# A nanobody against a Streptomyces anti-sigma factor antagonist

The target was an anti-sigma factor antagonist from Streptomyces, or possibly one domain of it.

Target sequence: MSKTRTRSVPHPTEQPVRGATVLELRGEVDLARVPSLSARLDTLTAHGQPDLILDLRHVSFIDCAGLGVLCRARNRTLARQGRLRLVSDSGRFLRVLRHAGLSGVFEVHPHLPAGPTLTTATG

Starting nanobody, numbered sequentially along the chain: QLQLVESGGGLVQAGGSMRLSCAASRNIRGFIMGWHRQAPGKQRELVAKILGDFTIYADSVKGRFTISRDNTKNTVYLQMNSLKVEDTAVYYCAAFDLGEITKYWGQGTQVTVSS

This is the structural model for those sequences.
Amino acid sequence: MSKTRTRSVPHPTEQPVRGATVLELRGEVDLARVPSLSARLDTLTAHGQPDLILDLRHVSFIDCAGLGVLCRARNRTLARQGRLRLVSDSGRFLRVLRHAGLSGVFEVHPHLPAGPTLTTATG
Amino acid sequence: QLQLVESGGGLVQAGGSMRLSCAASRNIRGFIMGWHRQAPGKQRELVAKILGDFTIYADSVKGRFTISRDNTKNTVYLQMNSLKVEDTAVYYCAAFDLGEITKYWGQGTQVTVSS
Repeated sequence: MSKTRTRSVPHPTEQPVRGATVLELRGEVDLARVPSLSARLDTLTAHGQPDLILDLRHVSFIDCAGLGVLCRARNRTLARQGRLRLVSDSGRFLRVLRHAGLSGVFEVHPHLPAGPTLTTATG
Repeated sequence: QLQLVESGGGLVQAGGSMRLSCAASRNIRGFIMGWHRQAPGKQRELVAKILGDFTIYADSVKGRFTISRDNTKNTVYLQMNSLKVEDTAVYYCAAFDLGEITKYWGQGTQVTVSS
């Protein structure tokens, strides 16, 4: 399975396909990481109708600053009529969202979506 | 353990403003901080919470209340403007520890809004 690509050269009879961008996060998502992660997510959500997937399956820890960065990205995405999805199969992460009062705030999936239109980005 | 002490409550006329403070016994950087309130005969309800620099408000207070925090002072604030009689309640500071999945509450401060 090849790495995801969502950009192709436009054909005369087709519009450019803009697919979802996948950003994989690893390790700790905490206060120390906030400046770099926030800057990256601001870039990925700067265009109209961003379609962003944050893959959290390899995240070992997230604190309230990290959650705040995710919430900022969601708000930016929705303001531009886009879509933000989180990928996590962690019962602990789902409990953290529930206790933080964020159940139903995020679209959470246990696996990356199947499909031909994903672009992989590393954060 | 984390101890939370609210202050700043009292009597205020409708249309007025009031600022509540919540002093924490130690560093609050790792906590989700919030304010809840309980009116007589009603269940405790969320008013506002802050996580990092992101804030969430109950619909009934949006545009009138502002939560903020000062991590150097281990203090959380609730600025309440355009107060209404229905804002009368005991206001509680809350902290949620994501690491231990533990919630802490203050003792509460009374806010009474008279018409």

All structures and binding effects here were computed, not measured, and may be mistaken.

## The binder loops around target C64 and H99

Step 1 swapped F31->M, K49->S, L51->N and F96->H in the binder, and came out behind in the prediction. In the parent (the best design so far), K49 hydrogen-bonded to the backbone of target A100, L51 lay against target L67, and F96 against target H99. The variant had no reliable pose, so the loss could not be traced to any one contact.

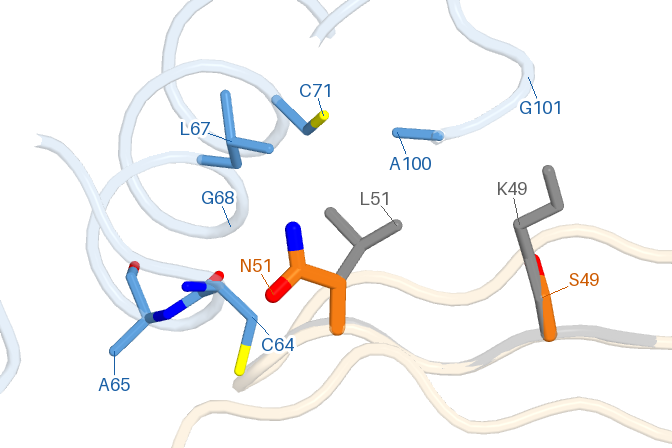
L51->N and K49->S overlaid on the parent's pose near target L67 and A100, with old side chains gray, new ones orange and target residues blue. Only one of the repeated predictions is pictured each time, with dashes for its possible hydrogen bonds; the text goes by what most predictions agree on, which may be fewer bonds.

Step 2, with R29->D, I32->L and D97->L, was predicted to bind worse. In CDR1, R29 had rested on target L31 and I32 on target A100, while D97 in CDR3 had no lasting partner. Two swaps altered charge, but the new placement was too uncertain to show whether that mattered.

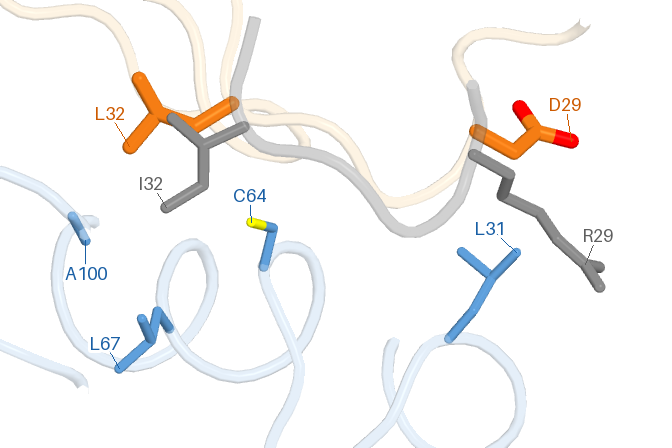
I32->L and R29->D with target L31, C64, L67 and A100.

With R29->W, G30->I, I32->Y and L98->Y in step 3, the modelled interaction got weaker. L98 in CDR3 had fitted against target D63, C64 and L67, and G30 had grazed C64. Every swap added bulk, so crowding was plausible, though no dependable pose emerged to confirm it.

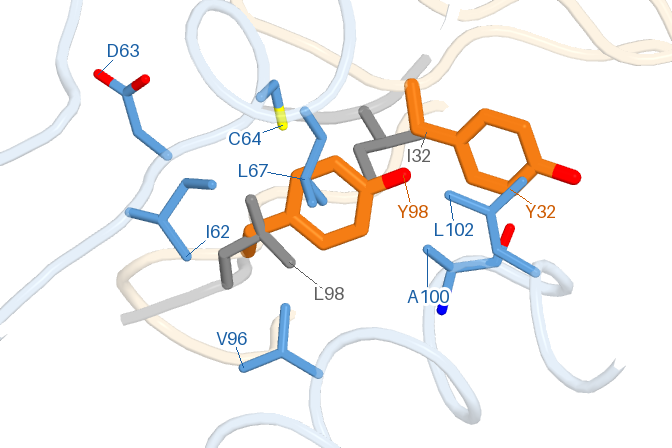
L98->Y and I32->Y near target D63, C64, L67 and A100.

Step 4 combined F31->Y, L98->W and G99->D and was inferior by the score. The model could not settle on a placement. A large ring again replaced the leucine beside target C64 and L67, and the added acid might have been unwelcome near target D63.

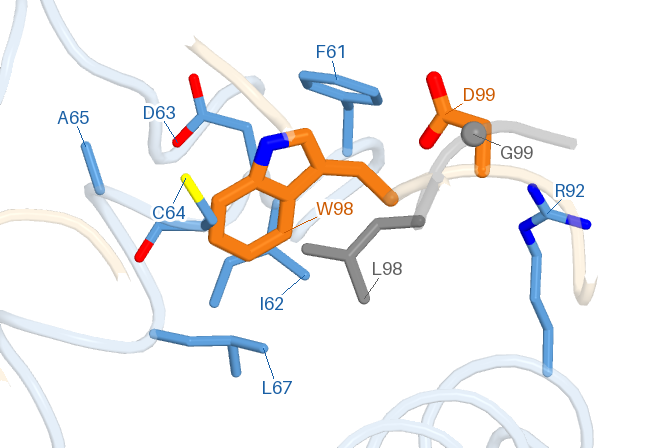
L98->W and G99->D overlaid on the parent's pose, with target F61, D63, C64 and R92.

F31->E and F96->S, in step 5, left the design less likely to bind, by the model. F31 had only brushed target C64, whereas F96 had leaned on target H99. Serine could hardly cover a histidine as a phenyl ring did, a possible cause that the uncertain pose left untested.

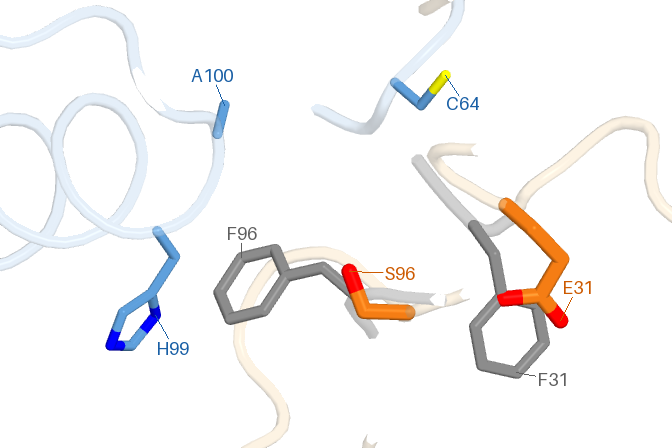
F96->S and F31->E with target C64, H99 and A100.

Step 6 made F31->Y and F54->I, and the prediction put it behind the parent. F54 in CDR2 had spanned target G68, C71 and N75 along a helix. Isoleucine may have matched that partly polar surface poorly, but its contacts could not be established.

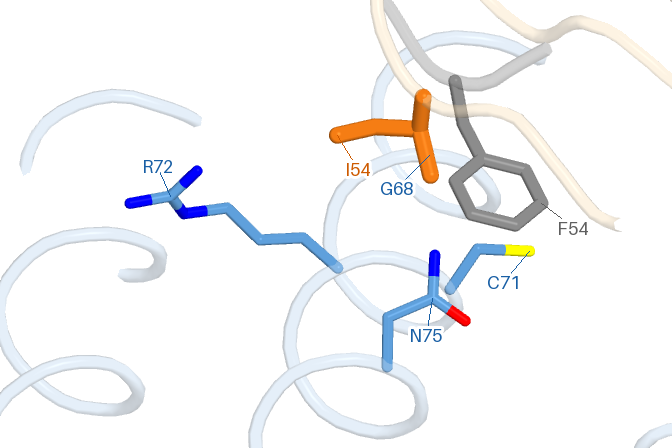
F54->I beside target G68, C71, R72 and N75.

In step 7, R29->S, F96->W, L98->F and G99->S gave a design predicted to bind worse. The side chains that had met target H99 and the D63, C64 and L67 patch both grew. No trustworthy pose resulted, and all three aromatics tried at binder position 98 had now appeared in losing designs.

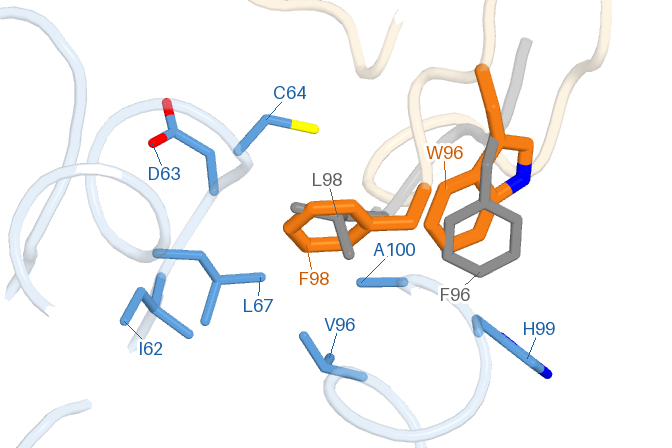
L98->F and F96->W near target C64, L67, V96 and H99.

Step 8 brought R29->S, F31->Y, G99->A and K103->D, and came out ahead in the prediction. S29 gave up the arginine's contact with target L31, Y31 grazed target C64 as before, and binder positions 99 and 103 had no steady partner before or after. These contacts did not explain the gain. All four swaps entered the parent.

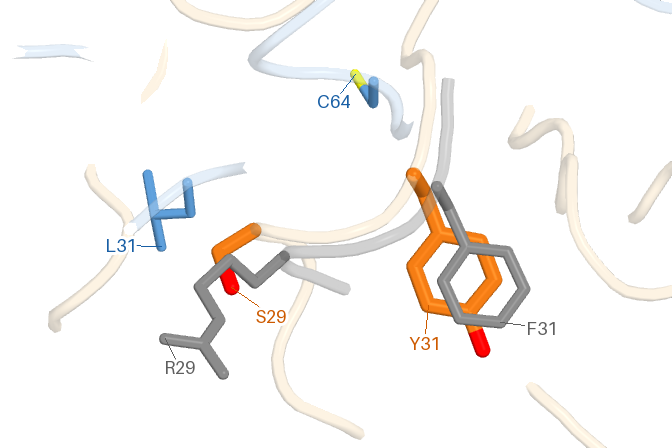
R29->S and F31->Y with target L31 and C64.

## CDR2 and the surface around target L67 and L102

Step 9, with I32->L, K49->R and F54->W, was far inferior by the score. The parent's K49 had bonded to the backbone of target A100, and F54 had covered target G68, C71, R72 and N75. Arginine kept the charge and tryptophan the aromatic character, but both were larger. Without a reliable pose, poor fit remained a guess.

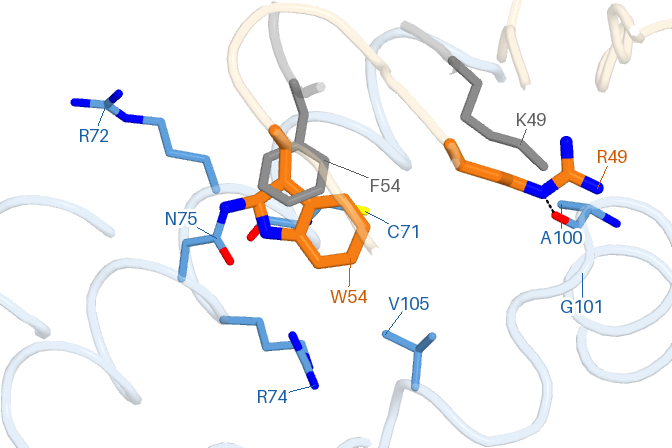
F54->W and K49->R near target C71, R72, N75, A100 and G101.

The modelled interaction weakened in step 10, after I56->W and I101->T. I56 had only skimmed target L102, while I101 in CDR3 had sat against target H99. Threonine offered less nonpolar surface to that histidine, though the variant could not be placed with confidence and the tryptophan might equally have been responsible.

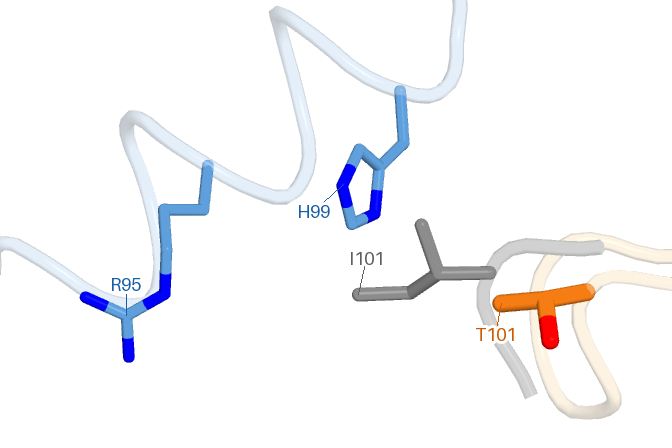
I101->T beside target R95 and H99.

Step 11 paired I32->L with L51->I and came out about level in the prediction. L32 kept target A100 and added C64, while I51 kept target L67 and added C64 and L102. Elsewhere, binder A99 reached target F61 and F54 lost target G68. Wider contact brought no clear benefit, and the parent stayed.

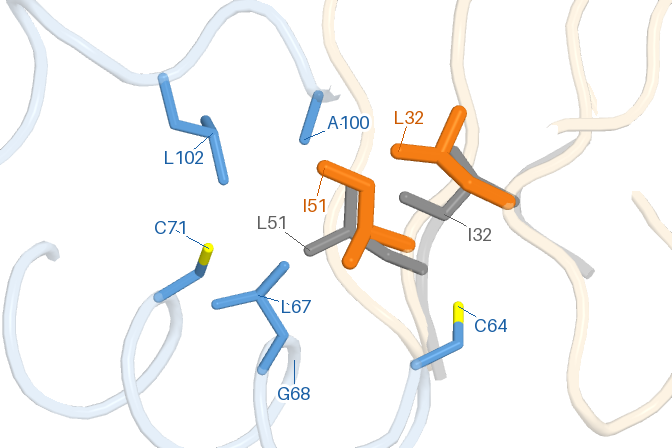
L51->I and I32->L with target C64, L67, A100 and L102.

Step 12 paired L51->I with L98->V and was superior by the score. I51 extended from target L67 to L102. V98 kept the leucine's contacts with target C64, L67 and V96 and added D63, while binder I101 gained target R92 and V96 and F54 lost target G68. The shorter valine may have let CDR3 sit closer, although it was not tested alone. Both swaps were carried forward.

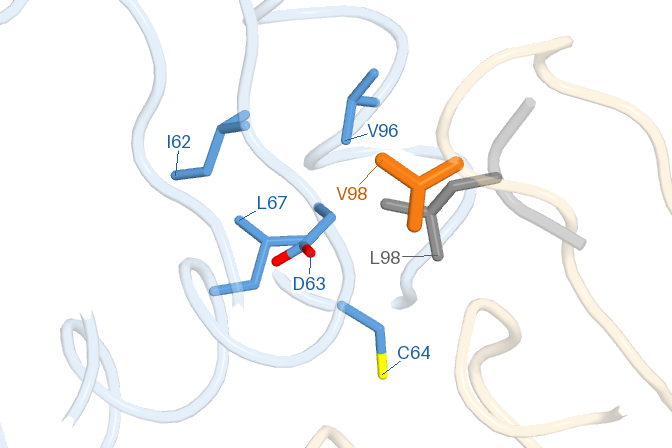
L98->V among target I62, D63, C64, L67 and V96.

After I32->W, I51->F and F96->M in step 13, the design was far less likely to bind, by the model. The pose shifted. W32 left target A100 for C64, L67, G68 and C71, hydrogen-bonding to the C64 backbone, and F51 traded target L67 and L102 for C64 and A65. M96 still met target H99 and A100. The rings probably displaced the binder, at a cost the new bond did not repay.

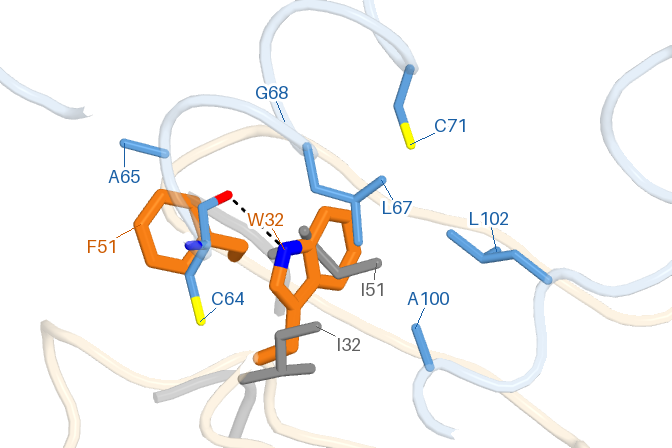
I32->W and I51->F near target C64, A65, L67, G68 and C71.

## The polar edge at target N75 and the backbone at A100

Step 14 tried F54->Y and D103->Y, and predicted binding was about unchanged. Y54 kept target C71 and N75 and added a hydrogen bond to N75. Y103 lay against target H99 and bonded to its backbone, where the aspartate had made only slight contact. The new bonds may merely have replaced bonds to water. Neither swap was kept.

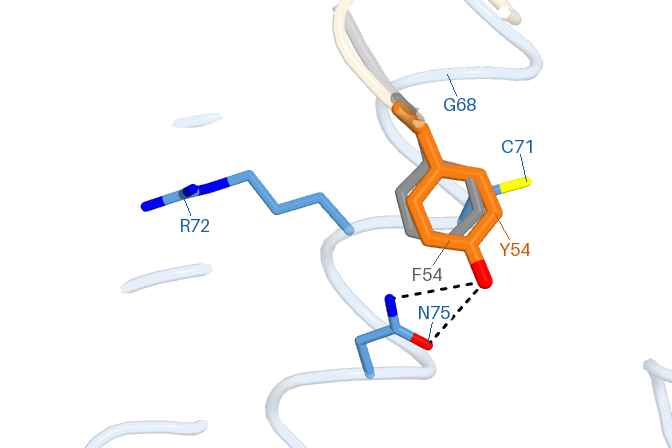
F54->Y beside target G68, C71, R72 and N75.

Step 15, with I32->L, T55->I and I56->E, was predicted to bind better and became the parent. L32 met target A100 as isoleucine had, and neither I55 nor E56 held a steady contact. The differences lay mostly elsewhere: binder I51 gained target G68, I101 gained target R95, and D103 hydrogen-bonded to target H99, while V98 lost target L67. The benefit seemed indirect and could not be assigned to one swap.

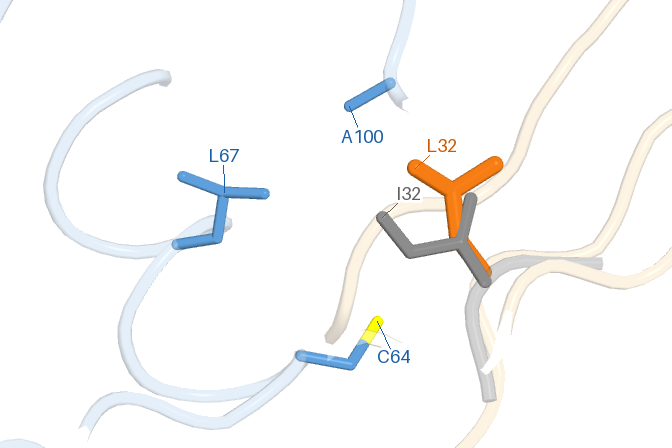
I32->L with target C64, L67 and A100.

G30->L, K49->L, V98->I and A99->L put step 16 far behind in the prediction. L30 still only grazed target C64, and L99 kept the alanine's contact with target F61 and its backbone bond to target R92. I98 even added target L67 and a backbone bond to R92. However, L49 could not replace the lysine's bond to target A100, the likeliest cost, and binder I101 lost target R95.

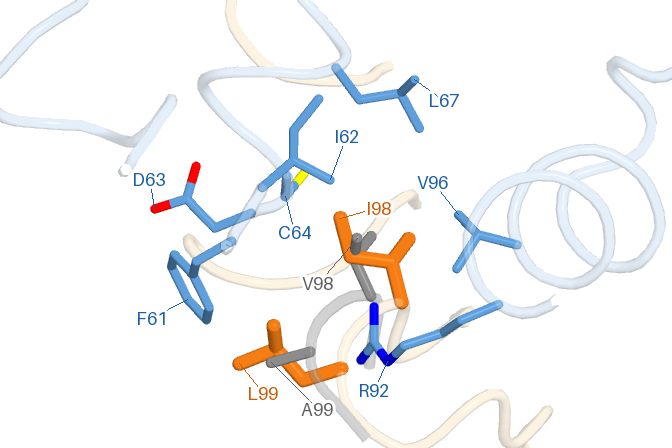
V98->I and A99->L near target F61, C64, L67, R92 and V96.

With G30->D and F54->E in step 17, the modelled interaction got stronger. D30 remained at the fringe of target C64. Where F54 had covered target G68, C71 and N75, E54 lay along C71 and R72 and hydrogen-bonded to N75. An acid plausibly suited the neighboring arginine and amide, though the swaps were not separated. Binder I51 also gained target C71, and V98 gained target I62. Both swaps were kept.

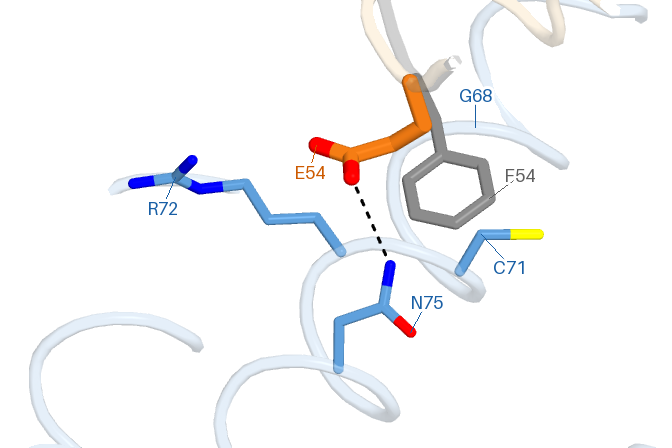
F54->E beside target G68, C71, R72 and N75.

Step 18 made K49->T and V98->I and was predicted to bind far worse. K49 had bonded to the backbone of target A100 and G101, but T49 had no stable partner. I98 exchanged target I62 for L67 and a backbone bond to R92, and binder E56 bonded to target N75. As in step 16, losing the lysine looked the likelier cause, but V98->I accompanied it both times.

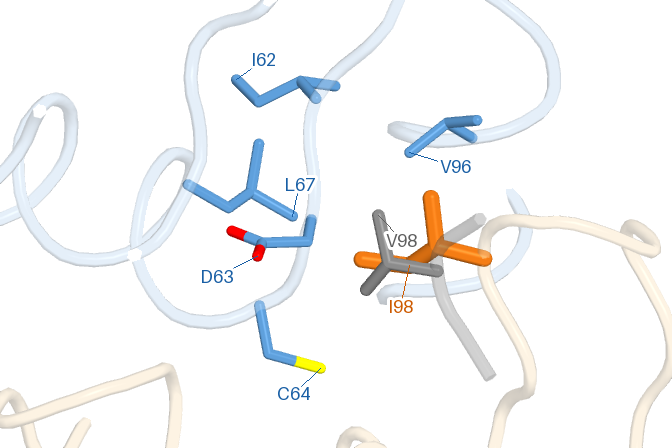
V98->I among target I62, D63, C64, L67 and V96.

## The whole interface

The best design came from step 17. It was predicted to bind far better than the start, with a confidently modelled interface, and carried R29->S, G30->D, F31->Y, I32->L, L51->I, F54->E, T55->I, I56->E, L98->V, G99->A and K103->D.

Final sequence: QLQLVESGGGLVQAGGSMRLSCAASRNISDYLMGWHRQAPGKQRELVAKIIGDEIEYADSVKGRFTISRDNTKNTVYLQMNSLKVEDTAVYYCAAFDVAEITDYWGQGTQVTVSS

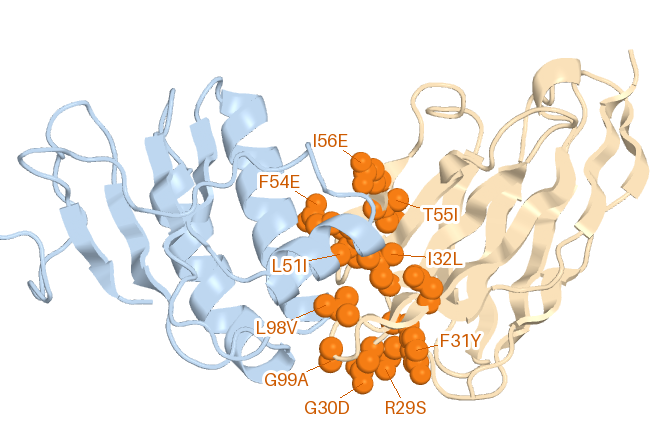
The final complex, with the target pale blue, the binder pale orange and side chains that differ from the start as orange spheres.

The predictions favored compact aliphatic side chains at the center of the interface: binder L32 on target A100, I51 on target L67, G68, C71 and L102, and V98 on target I62, D63, C64 and V96. Binder F96 and I101 supplied nonpolar cover for the helix bearing target H99, and A99 met target F61.

Around that center, they favored well-placed polar groups: lysine at binder position 49 for the backbone of target A100 and G101, glutamate at 54 beside target R72 and N75, and aspartate at 103 for target H99.

They disfavored designs with aromatics at binder positions 32, 51 or 98, threonine at 101, or any tested replacement of K49 or F96, even arginine for the lysine. Because swaps always came in groups, these preferences were inferences. In the model, extra bulk or extra contacts alone did not make a better binder.